The target is PsiB, a protein from Escherichia coli. Its binding site combines an exposed β-strand with an adjoining, largely hydrophobic surface bordered by helices.

Target sequence: MKTELTLNVLQTMNAQEYEDIRAAGSDERRELTHAVMRELDAPDNWTMNGEYGSEFGGFFPVQVRFTPAHERFHLALCSPGDVSQVWVLVLVNAGGEPFAVVQVQRRFASEAVSHSLALAASLDTQGYSVNDIIHISMAEGGQV

Starting design, a 76-residue minibinder: MSIEVIEEFEYKDYEVKARRINEDGETKLEALVVLSDSLVIRLAPPKDRKNMTKEEFKEFLEAWDPFLELLKKHFR

A model of the two together, with the target as the first chain:
């Protein structure tokens, strides 16, 4: 009988358990991502979608994308890719290129997720210089 | 892929490592900023820059100041 996959299970996995999930194929990774997503709520006027694959120089068992309605950037929440327990939050421009990568260590999965969602809400509602983020994103992501 | 630390400096109490990353014939810069013992952010300067001085990195980080403070508020 399989153990139900949750955010708490991700926080307590050891290195071998993570590697088994990474090696198991896309169906198991998709199931894990969906299990995580069932425990999450997107901020108002943002959408939430699961991603299945590698980004940003690593292969992560779980990736969840939060996209604001204007779609000029998105926030990708990536679970730890190994026993380092480093959650990764990535700001990605409209062209699909990362322009900021935030590494959060030594936090429970639920705390890392909760703080990431609060950050997303602050970016959207408190008027933190969305124009500054968009400006930086356009300067970084528009050039190939 | 190769990664070279080209500058190390302090910016407003943050340790900063300025890095040059060479991958697939492309060179790009990165500022690695340590905000606390559990919070690190990697920022991408303009993609077409293959080198920047310490002063140029500091000017780049000044543009990010409001975001850096927001991160500290929400994660620490």
């Amino acid at each position: 009988m399989k153990t139900e996959l949750t955010l708490n299970v991700l926080q307590t996995m050891n290195a071998q358990e993570y590697e088994d999930i990474r090696a198991a194929g896309s169906d198991e990774r998709r199931e894990l991502t969906h299990a995580v997503m069932r425990e999450l709520d997107a901020p108002d006027n943002w959408t939430m979608n699961g991603e299945y694959g590698s980004e940003f120089g690593g292969f992560f068992p779980v990736q969840v994308r939060f996209t604001p309605a204007h779609e000029r950037f998105h926030l990708a929440l990536c679970s730890p890719g190994d026993v380092s327990q480093v959650w990764v939050l990535v700001l990605v421009n409209a062209g699909g290129e990362p322009f900021a990568v935030v590494q959060v260590q030594r936090r429970f999965a639920s705390e890392a997720v909760s703080h990431s969602l609060a950050l997303a809400a602050s970016l959207d509602t408190q008027g933190y210089s969305v124009n500054d983020i968009i400006h930086i994103s356009m300067a970084e992501g528009g050039q190939v | 892929m190769s990664i070279e630390v080209i500058e190390e400096f302090e910016y407003k109490d943050y340790e900063v490592k300025a890095r040059r990353i060479n991958e697939d014939g492309e060179t790009k810069l990165e500022a690695l900023v340590v905000l606390s013992d559990s919070l690190v952010i990697r920022l991408a300067p303009p993609k077409d820059r293959k080198n920047m001085t310490k002063e140029e990195f500091k000017e780049f980080l000044e543009a990010w100041d409001p975001f850096l403070e927001l991160l500290k508020k929400h994660f620490r």

All structures and changes in binding described here are computed, not measured. Initially, the binder's fourth strand and the preceding loop form backbone hydrogen bonds with target Phe99, Val101, Gln103 and Gln105, while its helix lays Trp64, Phe67, His74 and Phe75 against the adjoining surface. Each variant is made from, and compared with, the best design so far, called the working design.

## Variant 1: A44L and E56D

With A44L and E56D, the binder is predicted to outperform the starting design. Leu44, on the pairing strand, keeps the backbone hydrogen bond to target Phe99 and also reaches Pro98. Binder position 56, in the helix, makes no steady contact before or after, so the added nonpolar packing is the likelier cause. Both substitutions are carried forward.

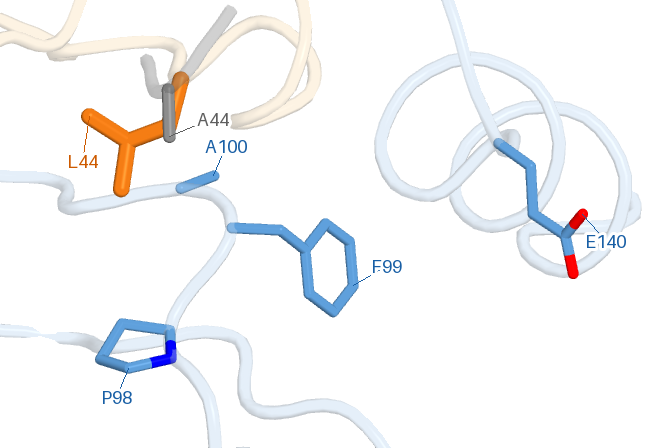
A44L beside target Pro98 and Phe99, with the old side chain gray, the new one orange and target residues blue. These views use one predicted model apiece and draw its polar contacts as dashes; a bond that most other predictions lack is treated as absent in the text.

## Variant 2: L44F and L71F

Should L44F and L71F be made, recognition of the target is expected to deteriorate sharply. Phe44 adds contact with target Val101, and Phe71, in the helix, reaches target Leu119 as well as Val102. However, binder Ser38, Leu39 and Arg42 each lose a contact, suggesting that the bulkier rings shift how the strand sits.

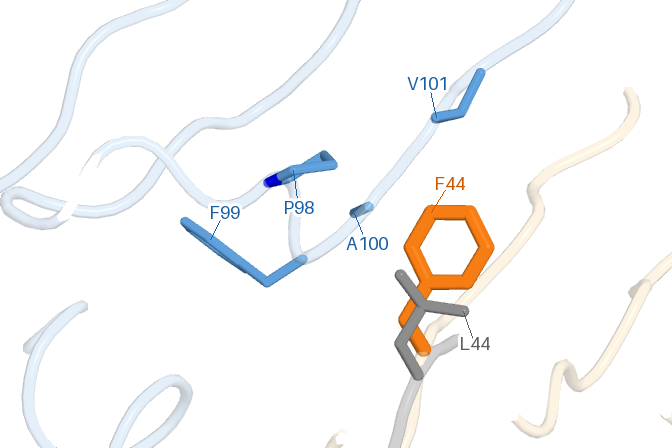
L44F beside target Pro98, Phe99 and Val101.

## Variant 3: V40H, I41Y, W64D and F75V

For the V40H, I41Y, W64D and F75V variant, predicted affinity falls steeply. The binder can no longer be placed reliably, so its new contacts are unknown. Previously, Val40 and Ile41 lay along the target strand, while Trp64 and Phe75 covered broad hydrophobic patches. Exchanging those rings for a charge and a small side chain is plausibly costly, but no substitution can be singled out.

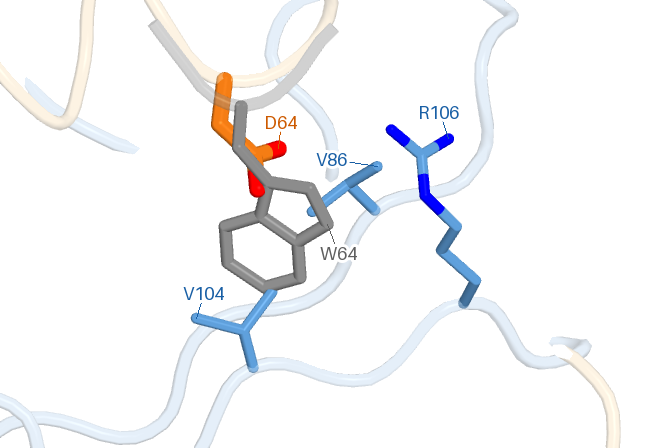
W64D, with the old binder laid onto the new pose, near target Val86, Val104 and Arg106.

## Variant 4: L44A, T53S, L70I and H74F

Under L44A, T53S, L70I and H74F, computed affinity moves far downward, and no dependable binding geometry emerges. In the working design, Leu44 meets target Pro98, Leu70 meets Tyr128 and His74 hydrogen-bonds to Ser122, while loop residue Thr53 has no steady partner. Phenylalanine lacks histidine's hydrogen-bonding nitrogens, which may account for part of the loss.

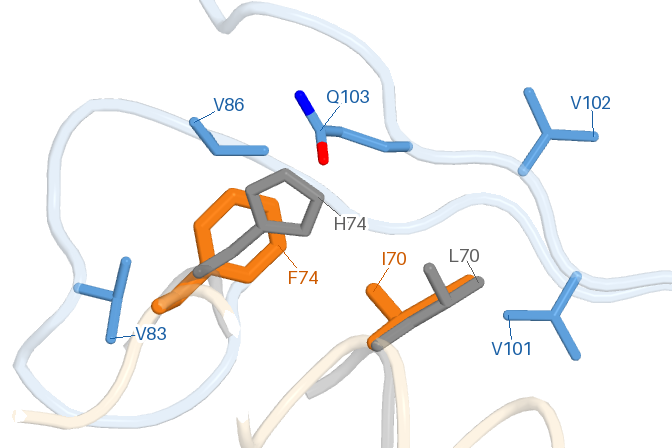
H74F and L70I, with the old binder laid onto the new pose, near target Val101, Val102 and Gln103.

## Variant 5: V40T and W64N

The V40T and W64N variant is predicted to bind about as tightly as the working design. Thr40 preserves the backbone bond to target Gln103. Asn64 retains target Ile133 but gives up Leu91, Phe99, Ala100 and Ser137. Tryptophan thus appears dispensable, although new packing by binder Ser38 and Pro45 may compensate. Neither substitution is kept.

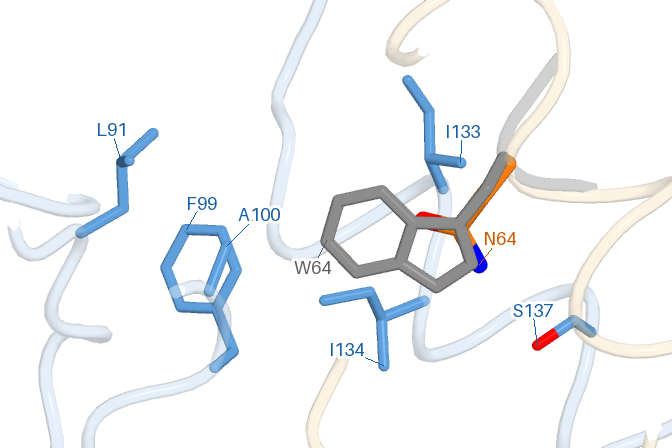
W64N among target Leu91, Phe99, Ile133 and Ser137.

## Variant 6: P66V and F67M

P66V and F67M together seem inconsequential for predicted binding. Both helix positions largely withdraw from target Tyr128, but Met67 still lies against target Leu91, Leu119 and Leu123. A long, flexible nonpolar side chain can apparently replace the ring among these leucines. The working design is unchanged.

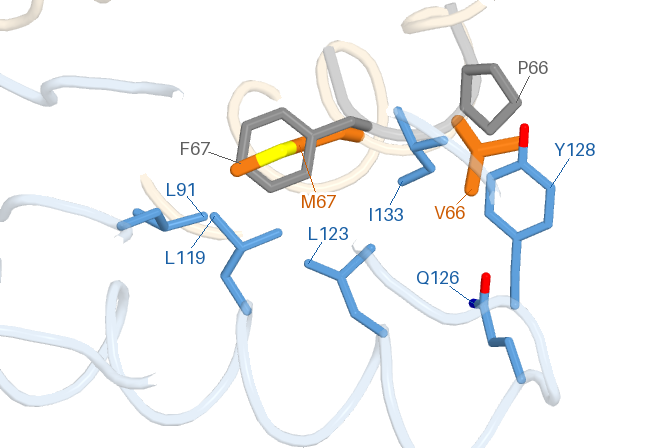
F67M and P66V near target Leu91, Leu119, Leu123 and Tyr128.

## Variant 7: R42I and F67L

With R42I and F67L, the binder is predicted to underperform the working design. On the strand, Ile42 keeps the backbone bond to target Val101 but loses arginine's hydrogen bond to Gln103. Leu67 touches only target Ile133, no longer reaching the leucine cluster. Either loss could explain the decline.

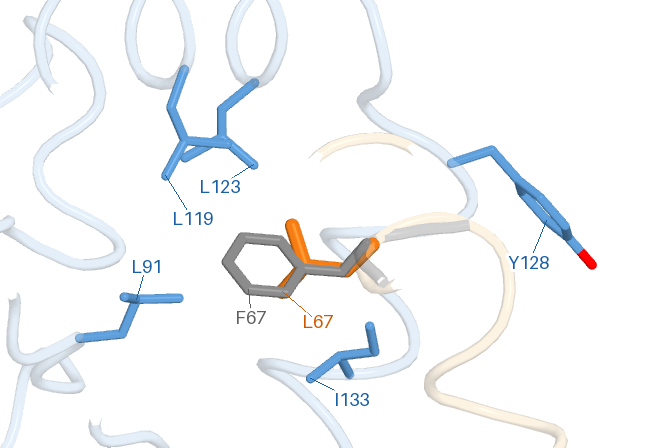
F67L near target Leu91, Leu119, Leu123 and Ile133.

## Variant 8: D48Y and L71F

Should D48Y and L71F be made, modelled recognition deteriorates. Binder loop position 48 only grazes the target with either side chain. Phe71 again gains target Leu119, and the same contacts of binder Ser38, Leu39 and Arg42 disappear as in variant 2. The repeated decline suggests that a ring is too large at position 71.

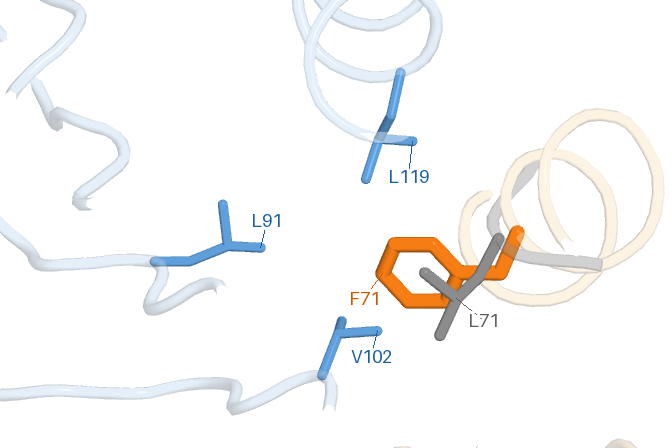
L71F beside target Leu91, Val102 and Leu119.

## Variant 9: S38D and E59K

For the S38D and E59K variant, predicted affinity rises. In the loop before the pairing strand, Asp38 turns serine's hydrogen bond with target Arg106 into a salt bridge, and rests against Gln105 while keeping their backbone bond. Binder helix position 59 has no lasting contact in either form, so charge pairing probably drives the gain. Both substitutions enter the working design.

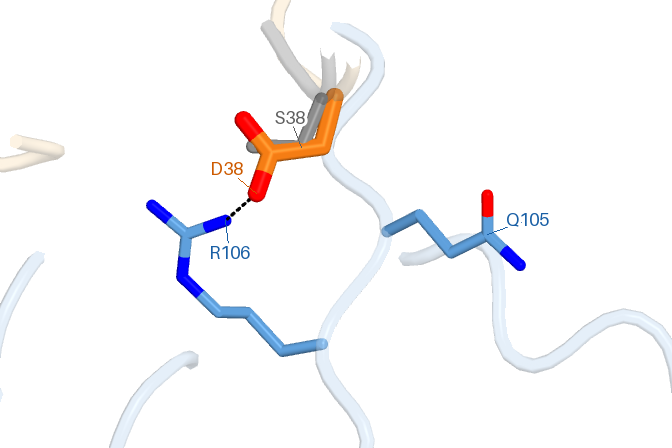
S38D beside target Gln105 and Arg106.

## Variant 10: D38S, V40F, R42Y and R49S

Under D38S, V40F, R42Y and R49S, computed affinity moves downward. Phe40 and Tyr42 maintain the strand pairing, and Tyr42 adds packing against target Gln103. Ser38, however, forfeits the salt bridge to target Arg106, and loop residue Ser49 loses target Gln143. The missing charge pair is a likely contributor.

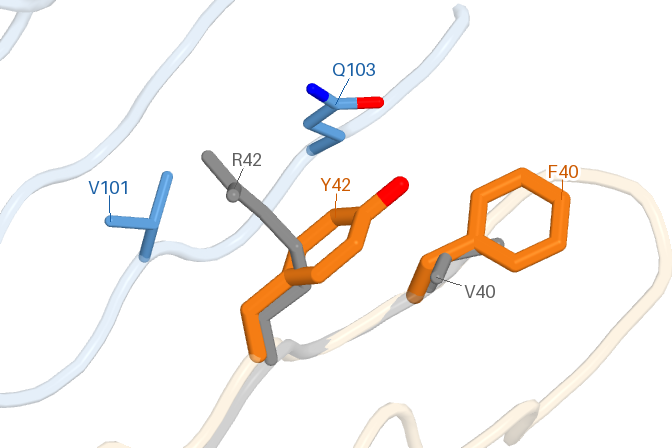
R42Y and V40F beside target Val101 and Gln103.

## Variant 11: D38S, V40M, R49L and F60L

The D38S, V40M, R49L and F60L variant is predicted to bind less tightly than the working design. Met40 adds packing against target Gln103, Leu49 trades Gln143 for Met138 and Val144, and helix residue Leu60 brushes the surface. These nonpolar contacts apparently fail to offset the lost salt bridge to target Arg106.

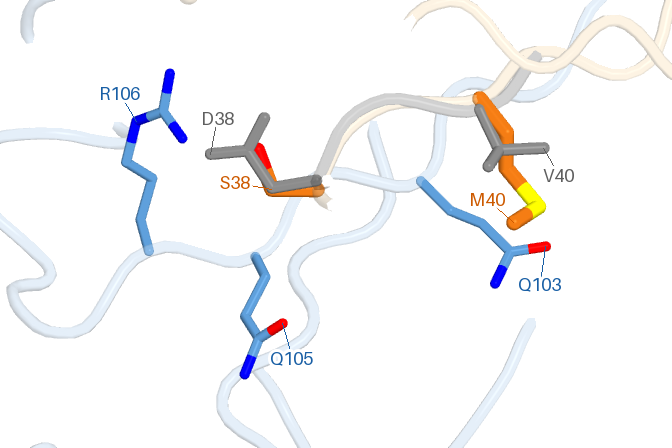
D38S and V40M beside target Gln103, Gln105 and Arg106.

## Variant 12: R42I and W64F

R42I and W64F together seem strongly unfavorable to predicted binding. Ile42 keeps its backbone bond to target Val101 but stops packing against it, while Phe64 retains target Phe99 and exchanges Ala100 for Ile133. Binder Lys47 also loses its salt bridge to target Glu97. R42I is shared with variant 7 and is therefore suspect, though the contacts do not explain so large a drop.

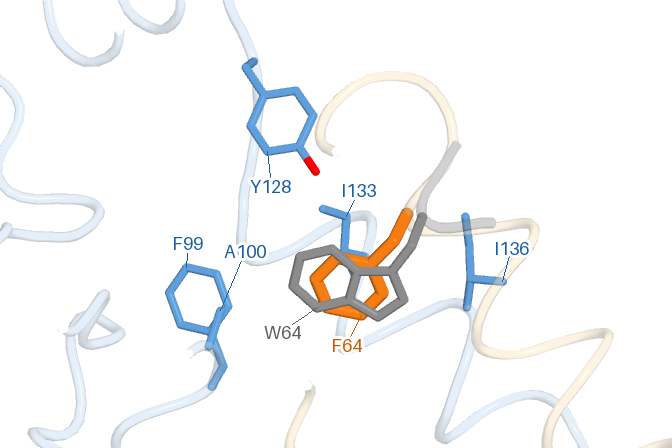
W64F near target Phe99, Ala100, Tyr128 and Ile133.

## Variant 13: V34T, T53N, W64F and L71V

With V34T, T53N, W64F and L71V, the binder is predicted to outperform the working design slightly. Positions 34, in the third strand, and 53 form no steady contacts. Phe64 again meets target Phe99 and Ile133, and the smaller Val71 touches target Leu119 as well as Val102, perhaps because the helix settles differently. W64F is evidently tolerated here, which points further toward R42I in variant 12. All four substitutions are kept.

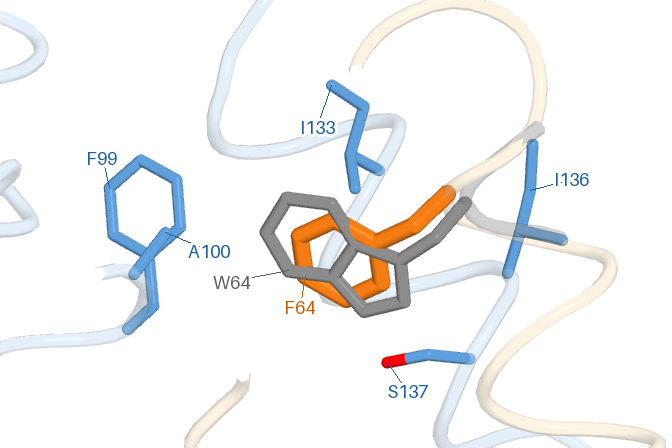
W64F near target Phe99, Ala100, Ile133 and Ser137.

## Variant 14: R49I and F67L

Should R49I and F67L be made, recognition is expected to deteriorate. Ile49 meets target Met138, where arginine only skimmed Gly141 and Gly142. Leu67 keeps target Leu91 but loses Ala100 and Leu123. As in variant 7, leucine seems too short to fill this pocket, and the variant is set aside.

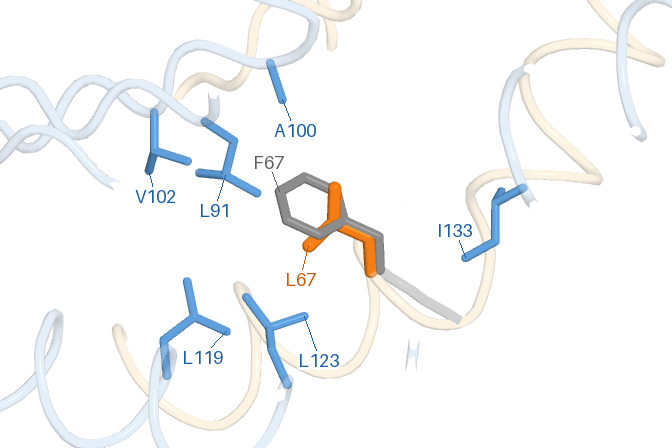
F67L among target Leu91, Ala100 and Leu123.

## The final design and the target's preferences

Variant 13 is the best design overall and is predicted to bind far better than the start. It carries V34T, S38D, A44L, T53N, E56D, E59K, W64F and L71V.

Final sequence: MSIEVIEEFEYKDYEVKARRINEDGETKLEALVTLSDDLVIRLLPPKDRKNMNKEDFKKFLEAFDPFLELVKKHFR

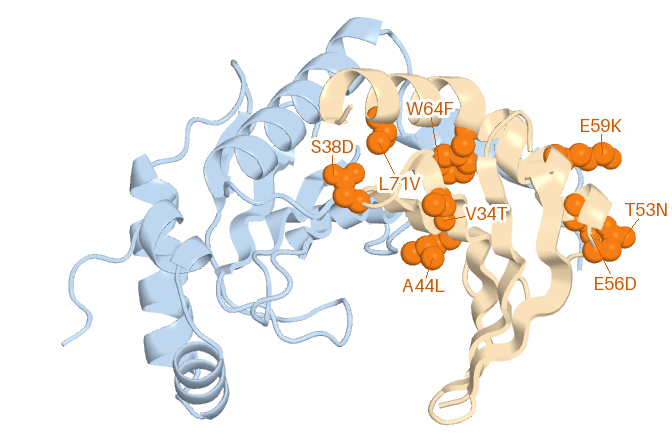
The final complex, with the target pale blue, the binder pale orange and side chains that differ from the start as orange spheres.

The predictions favor a binder that pairs its backbone with the target strand at binder positions 38, 40, 42 and 44. They favor aspartate at 38, opposite target Arg106, arginine at 42, across Val101 and Gln103, and leucine at 44, against Pro98 and Phe99. Position 40 accepts valine or threonine.

On the binder helix, they favor phenylalanine or methionine at 67 and a compact aliphatic residue at 71, while 64 is more permissive. His74 and Phe75, which cover the target helix around His115 and Leu119, seem best retained. Because substitutions were always combined, the cautions are likewise inferences: avoid removing the charge at 38, or placing isoleucine at 42, leucine at 67 or phenylalanine at 71.